User: The target is the molybdopterin synthase sulfur carrier subunit from Erythrobacteraceae.

Target sequence: MKQGIRIVYLGRLAEVAGKPESEIGSSFGELDWPDILAVLDNHVADGLADAVRDERVKVALNGAVLADRESLVARNGDEVAFLPPVSGG

Starting nanobody: QGQLVESGGGLVQPGGSLRLSCADAGSRRRFSFMAWYRQAPGKERELVARIIGNGLIIYADFVKGRFTISRDNAKSTLYLQMNSLKPEDTAMYYCARMEYTSSGTLKYWGQGTRVTVSA

Here is the predicted structure of the unmutated complex.
Amino acid sequence: MKQGIRIVYLGRLAEVAGKPESEIGSSFGELDWPDILAVLDNHVADGLADAVRDERVKVALNGAVLADRESLVARNGDEVAFLPPVSGG
Amino acid sequence: QGQLVESGGGLVQPGGSLRLSCADAGSRRRFSFMAWYRQAPGKERELVARIIGNGLIIYADFVKGRFTISRDNAKSTLYLQMNSLKPEDTAMYYCARMEYTSSGTLKYWGQGTRVTVSA
């Protein structure tokens, strides 16, 4: 069994995803930002990749918020969390 | 930037097999999201199979285990092994590369390779 990448959806993103988290198996050992978007679009839920594309959504890798989410590289055993913008209303 | 070049199409009898290839020359990404689509005359282009990296695969329901998508990363080549071919599989088959970006998804298409299944 290959340890996968855990994806966590916070706030309204969990509603868009239809669940609070997913696990993605990966035999090549790492996924970058475009790979993650592709997985969200093809294996999780319609509209999720677009929701995450909102530039106000933050990405945390193993608990550390990335300054540049486009630099994301997740490996088997990592956790990626999507944090929606603070609700204004 | 590269070009997608499909090959391997042809005329085959029902029950036969073909292996389609798609060369993705010049791609700068280590992996791309890639897929096979098909379009029969008068019909909309439809997904056959998708692959992300070397392990995340989706098949259309009509495939029913007859086709297998695979990728050879060393050769930057995508394959579609088609077995138990039926006349309804007759179509132009297209390789597609998708690029997922923060602003949207870009789709790039090959020229297609024709598959004809007839008695």

Expert: All structures and outcomes here are computed predictions, untested by experiment.

User: What do the nanobody mutations I52L, N54S, L56Y and S102I do?

Expert: The modelled interaction gets weaker, so the starting design remains the incumbent. Neither has a reliable placement on the target, so contacts cannot explain these CDR2 and CDR3 changes.

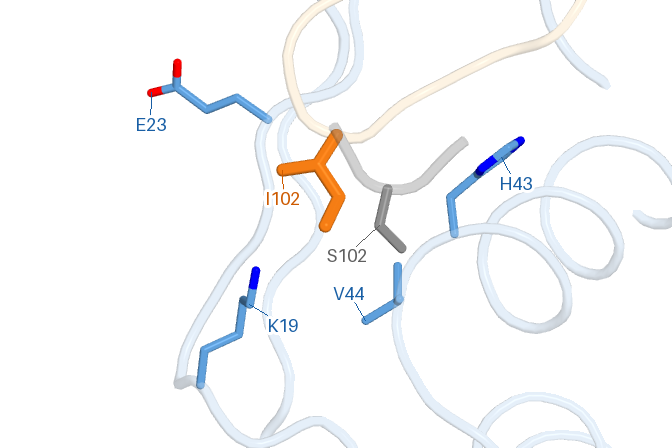
S102I near target K19, E23, H43 and V44, with the old binder overlaid on the new pose (old side chain gray, new orange, target blue). Only one of the repeated predictions is pictured each time, with dashes for its possible hydrogen bonds; some don't hold up in repeat predictions, and the text doesn't count them.

User: What about R29H in CDR1 with Y100V in CDR3?

Expert: The pair is predicted to be harmful. It gives up a positive charge and a tyrosine ring, but the placement remains too uncertain to say which matters.

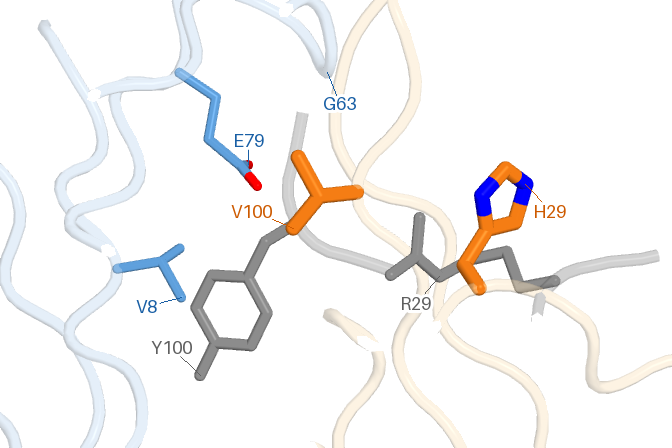
Y100V and R29H with target V8, G63 and E79, the old binder overlaid on the new pose.

User: And R29L, N54V, I58T and Y100N?

Expert: Predicted binding weakens. Changing all three loops yields no dependable contacts to interpret.

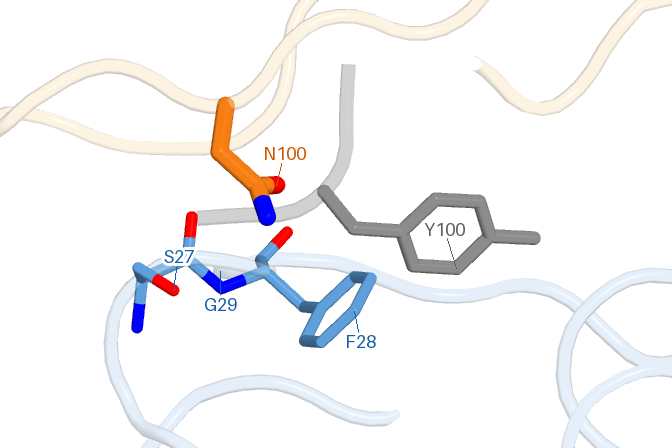
Y100N near target S27, F28 and G29, the old binder overlaid on the new pose.

User: How does Y100F fare alone?

Expert: It is predicted to be harmful. Only the hydroxyl is removed, which suggests that group is useful, though neither pose is firm enough to identify a partner.

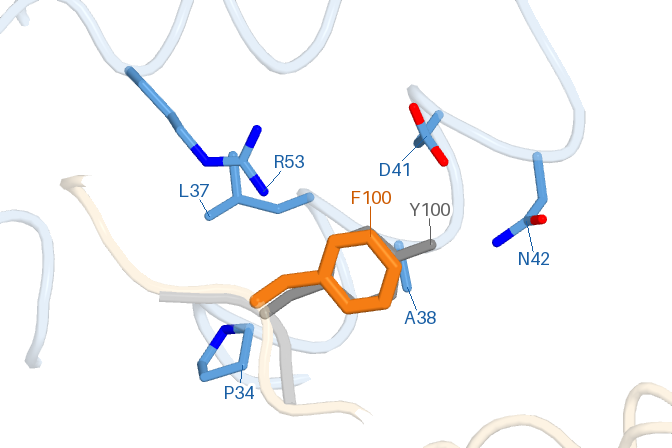
Y100F among target P34, L37, A38, D41, N42 and R53.

User: What happens with S32N, N54G, G55D and I58Y?

Expert: The modelled interaction gets much stronger, and this mutant becomes the incumbent. A credible pose emerges, with binder N32 against D35 on a target helix. In CDR2, D55 hydrogen-bonds to target S27, including its backbone, G54 grazes target F28, and Y58 has no consistent partner.

Glycine's flexibility may help present the aspartate to the target loop's hydrogen-bond donors, but no single mutation can take the credit.

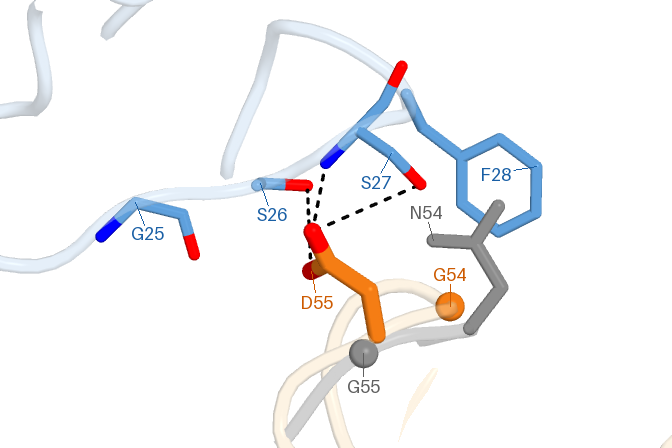
G55D and N54G beside target G25, S26, S27 and F28.

User: From there, what do N32Y, I52W, L56S and S102W do?

Expert: They are predicted to be very harmful. In the incumbent, binder N32 meets target D35, I52 rests on target A38, V39 and N42, L56 touches target H43, and S102 hydrogen-bonds to target W33 and E70. The mutant has no trustworthy placement, perhaps because three new aromatics crowd the interface.

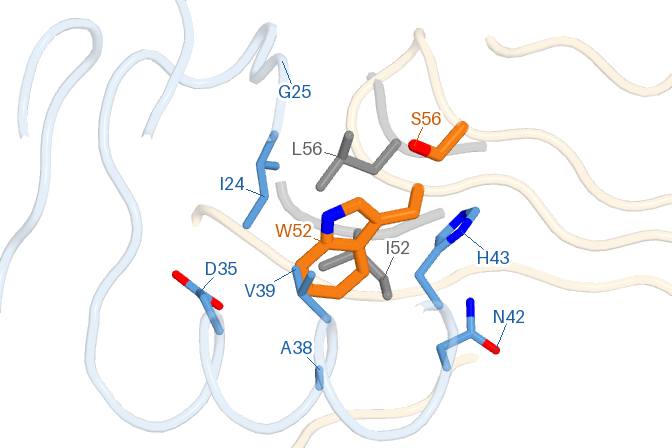
I52W and L56S near target A38, V39, N42 and H43.

User: What about G104W in CDR3?

Expert: The modelled interaction gets far weaker. Binder G104 makes a backbone hydrogen bond to target R53, and with tryptophan the whole pose becomes uncertain. The large indole may be hard to accommodate.

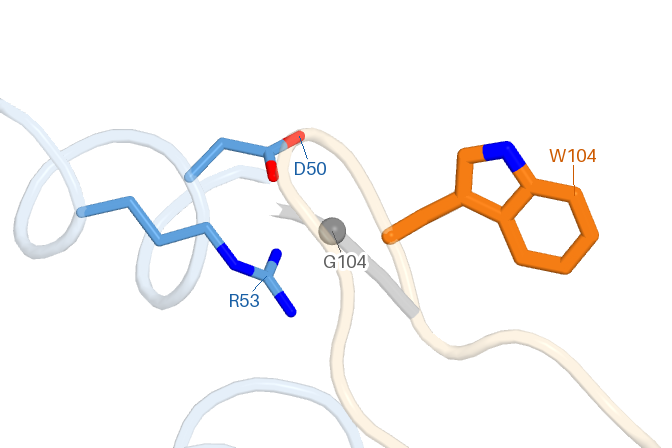
G104W overlaid on the earlier pose, near target D50 and R53.

User: And T101A?

Expert: Predicted binding weakens sharply, and the placement is no longer reliable. Binder T101 bonds to target R53 through the backbone, which alanine could also do, so the threonine side chain may help shape the loop.

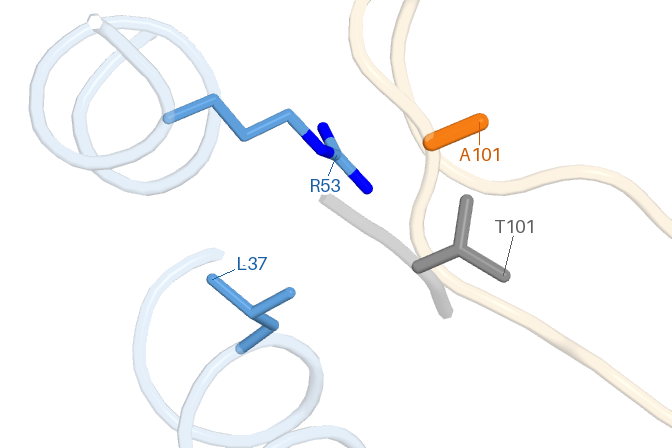
T101A overlaid on the earlier pose, near target L37 and R53.

User: What does S102F do?

Expert: It is predicted to be very harmful. Phenylalanine cannot replace serine's hydrogen bonds to target W33 and E70, and no clear pose remains. This site seems to suit a small hydroxyl-bearing residue.

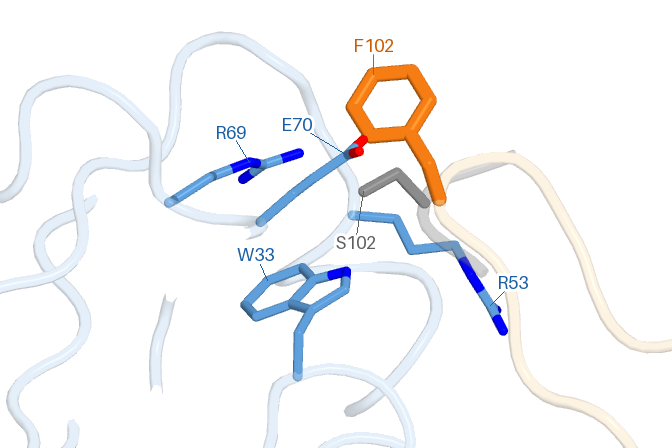
S102F with target W33, R53, R69 and E70.

User: How about N32D in CDR1?

Expert: The modelled interaction gets weaker. Binder residue 32 loses its contact with target D35, and binder I52 loses target N42. Repulsion between the two aspartates is a plausible cause.

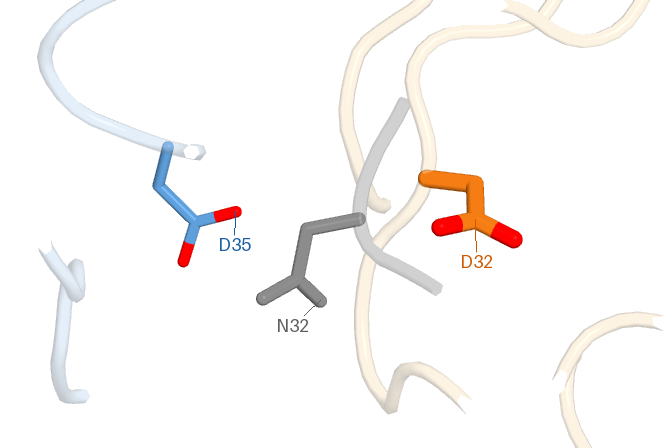
N32D beside target D35.

User: What comes of I52L, D55E, T101I and G104Y?

Expert: The set is predicted to be harmful. Binder L52 trades target N42 for F28, while E55 still bonds to target S27 but no longer to its backbone. Binder I101 and Y104 retain their backbone bonds to target R53, S102 adds one, and binder F31 gains target L31. These mixed changes single out no culprit.

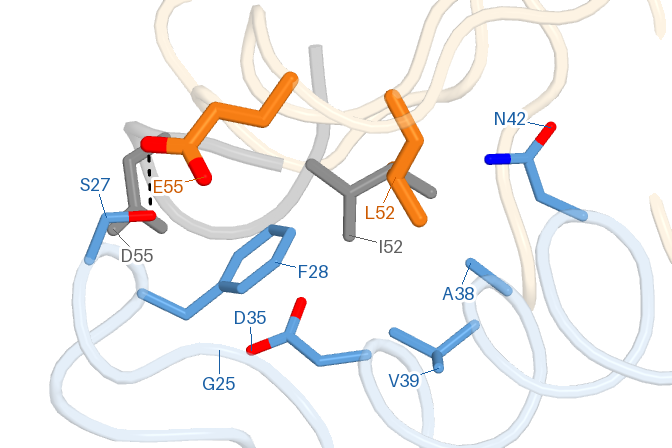
I52L and D55E near target S27, F28, A38, V39 and N42.

User: And G53V in CDR2?

Expert: The modelled interaction gets stronger, making this the new incumbent. Glycine only brushes target F28 and L31, whereas valine nestles against target L31, D35 and V39. Binder framework residue N73 also gains contact with target F28. Valine probably fills a partly hydrophobic gap.

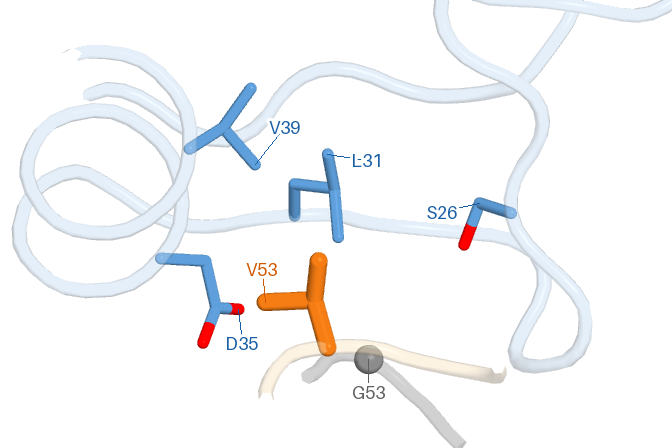
G53V among target S26, L31, D35 and V39.

User: What about F31P and F33V in CDR1?

Expert: The pair is predicted to be helpful, and both join the incumbent. Binder residue 31 gives up a faint contact with target F28, while residue 33, previously without a steady partner, now skims target A38 and N42. Binder N32 gains target P34, so the benefit may come indirectly from reshaping the loop.

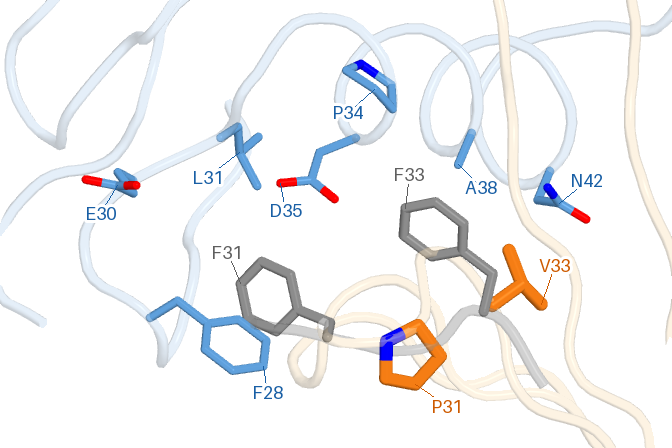
F33V and F31P near target F28, P34, D35, A38 and N42.

User: How do R29K, R30Y, S102T and G104I fare?

Expert: Predicted binding weakens. Binder R29 forms salt bridges with target D32 and D35, and R30 with D35. Their replacements lose these, although Y30 still lies against target F28, which binder N73 leaves. Binder T102 keeps its bonds to target W33 and E70 and adds a backbone bond to target R53, while I104 retains its own. The lost salt bridges are the likeliest cost.

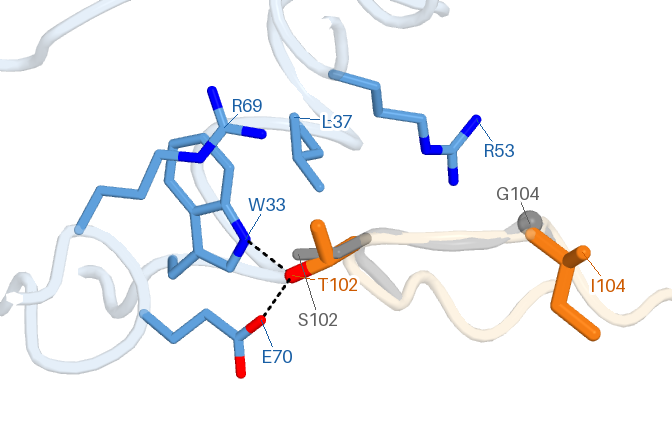
S102T and G104I near target W33, L37, R53, R69 and E70.

User: What does T101I do by itself?

Expert: It is predicted to be harmful. Its backbone bond to target R53 persists and binder S102 gains another, so the contacts do not explain the decline.

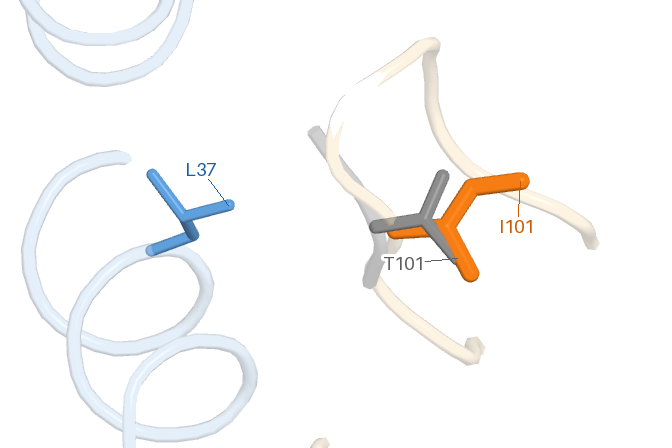
T101I beside target L37.

User: And I52R?

Expert: The modelled interaction gets much weaker. Isoleucine sits against target V39 and N42, while arginine leaves the placement unresolved. A long, charged side chain probably fits poorly on this partly nonpolar helix face.

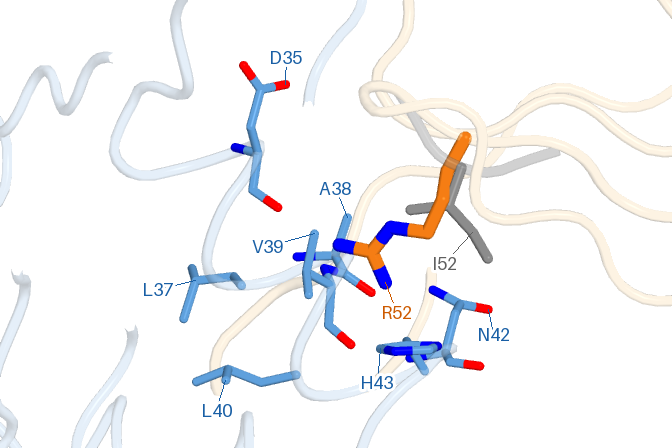
I52R overlaid on the earlier pose, near target A38, V39, N42 and H43.

User: What about R29K, G54L, Y100W and S103G?

Expert: Together they are predicted to be very harmful. Binder K29 loses the salt bridges, and G103 loses a glancing contact with target R53. Binder W100 still lies along the helix and bonds to target D41, but lacks tyrosine's contact with target P34 and hydrogen bond to N42. Binder L54 reaches target S26, F28 and L31, covering more than glycine does, yet this apparently cannot offset the losses.

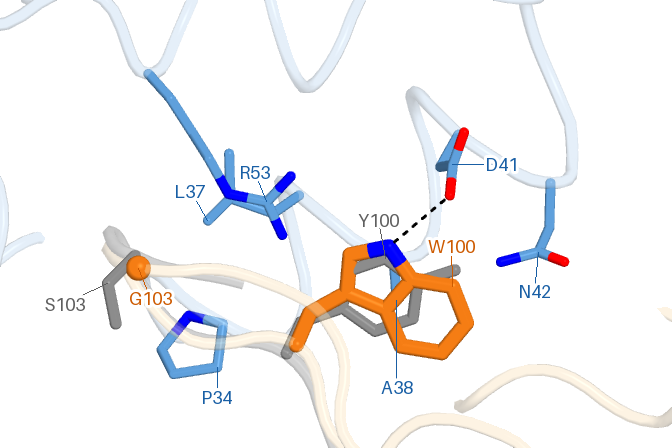
Y100W and S103G with target P34, L37, A38, D41, N42 and R53.

User: What happens with N32K?

Expert: Predicted binding gets far weaker. Binder N32 fits against target P34 and A38 and hydrogen-bonds to D35, whereas lysine holds no steady contact. Binder R29 also loses its bridge to target D35, and binder R50 its bond to the backbone of target N42. Since aspartate also does worse here, a compact, neutral polar group seems preferable to either charge.

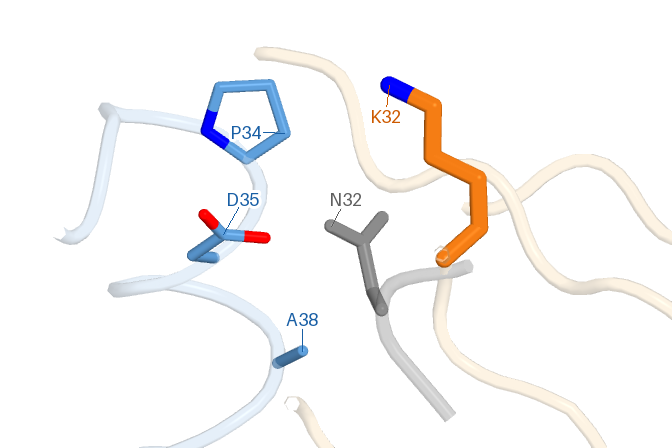
N32K near target P34, D35 and A38.

User: Which design is best overall?

Expert: It carries F31P, S32N, F33V, G53V, N54G, G55D and I58Y. Its interface is confidently modelled, and its predicted interaction is much stronger than the starting design's.

Final sequence: QGQLVESGGGLVQPGGSLRLSCADAGSRRRPNVMAWYRQAPGKERELVARIIVGDLIYYADFVKGRFTISRDNAKSTLYLQMNSLKPEDTAMYYCARMEYTSSGTLKYWGQGTRVTVSA

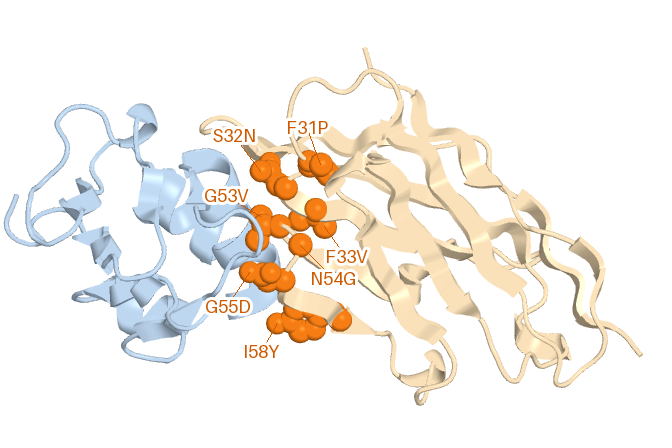
The final complex, with the target pale blue, the binder pale orange and side chains differing from the start as orange spheres.

User: What does this target want from a binder?

Expert: The predictions favor arginines at binder positions 29 and 30 facing the target's acidic D32 and D35 patch, with a neutral asparagine at binder position 32.

In CDR2, they favor aliphatic I52 and V53 against the target surface around L31 and V39, and aspartate at 55 for the backbone of target S27. Binder R50 and Y58 hydrogen-bond to target N42 and H43 respectively, though neither contribution is isolated.

In CDR3, they favor tyrosine at 100, whose ring lies along the helix and which bonds to target D41 and N42. Binder S102 supplies a small polar partner for target W33 and E70, while binder T101, G104 and T105 hold target R53.

They argue against charge at binder position 32, arginine at 52, alanine or isoleucine at 101, and bulky aromatics at 102 or 104. Added bulk appears to pay where there is room to fill, as at binder position 53, but extra contacts alone do not ensure stronger predicted binding.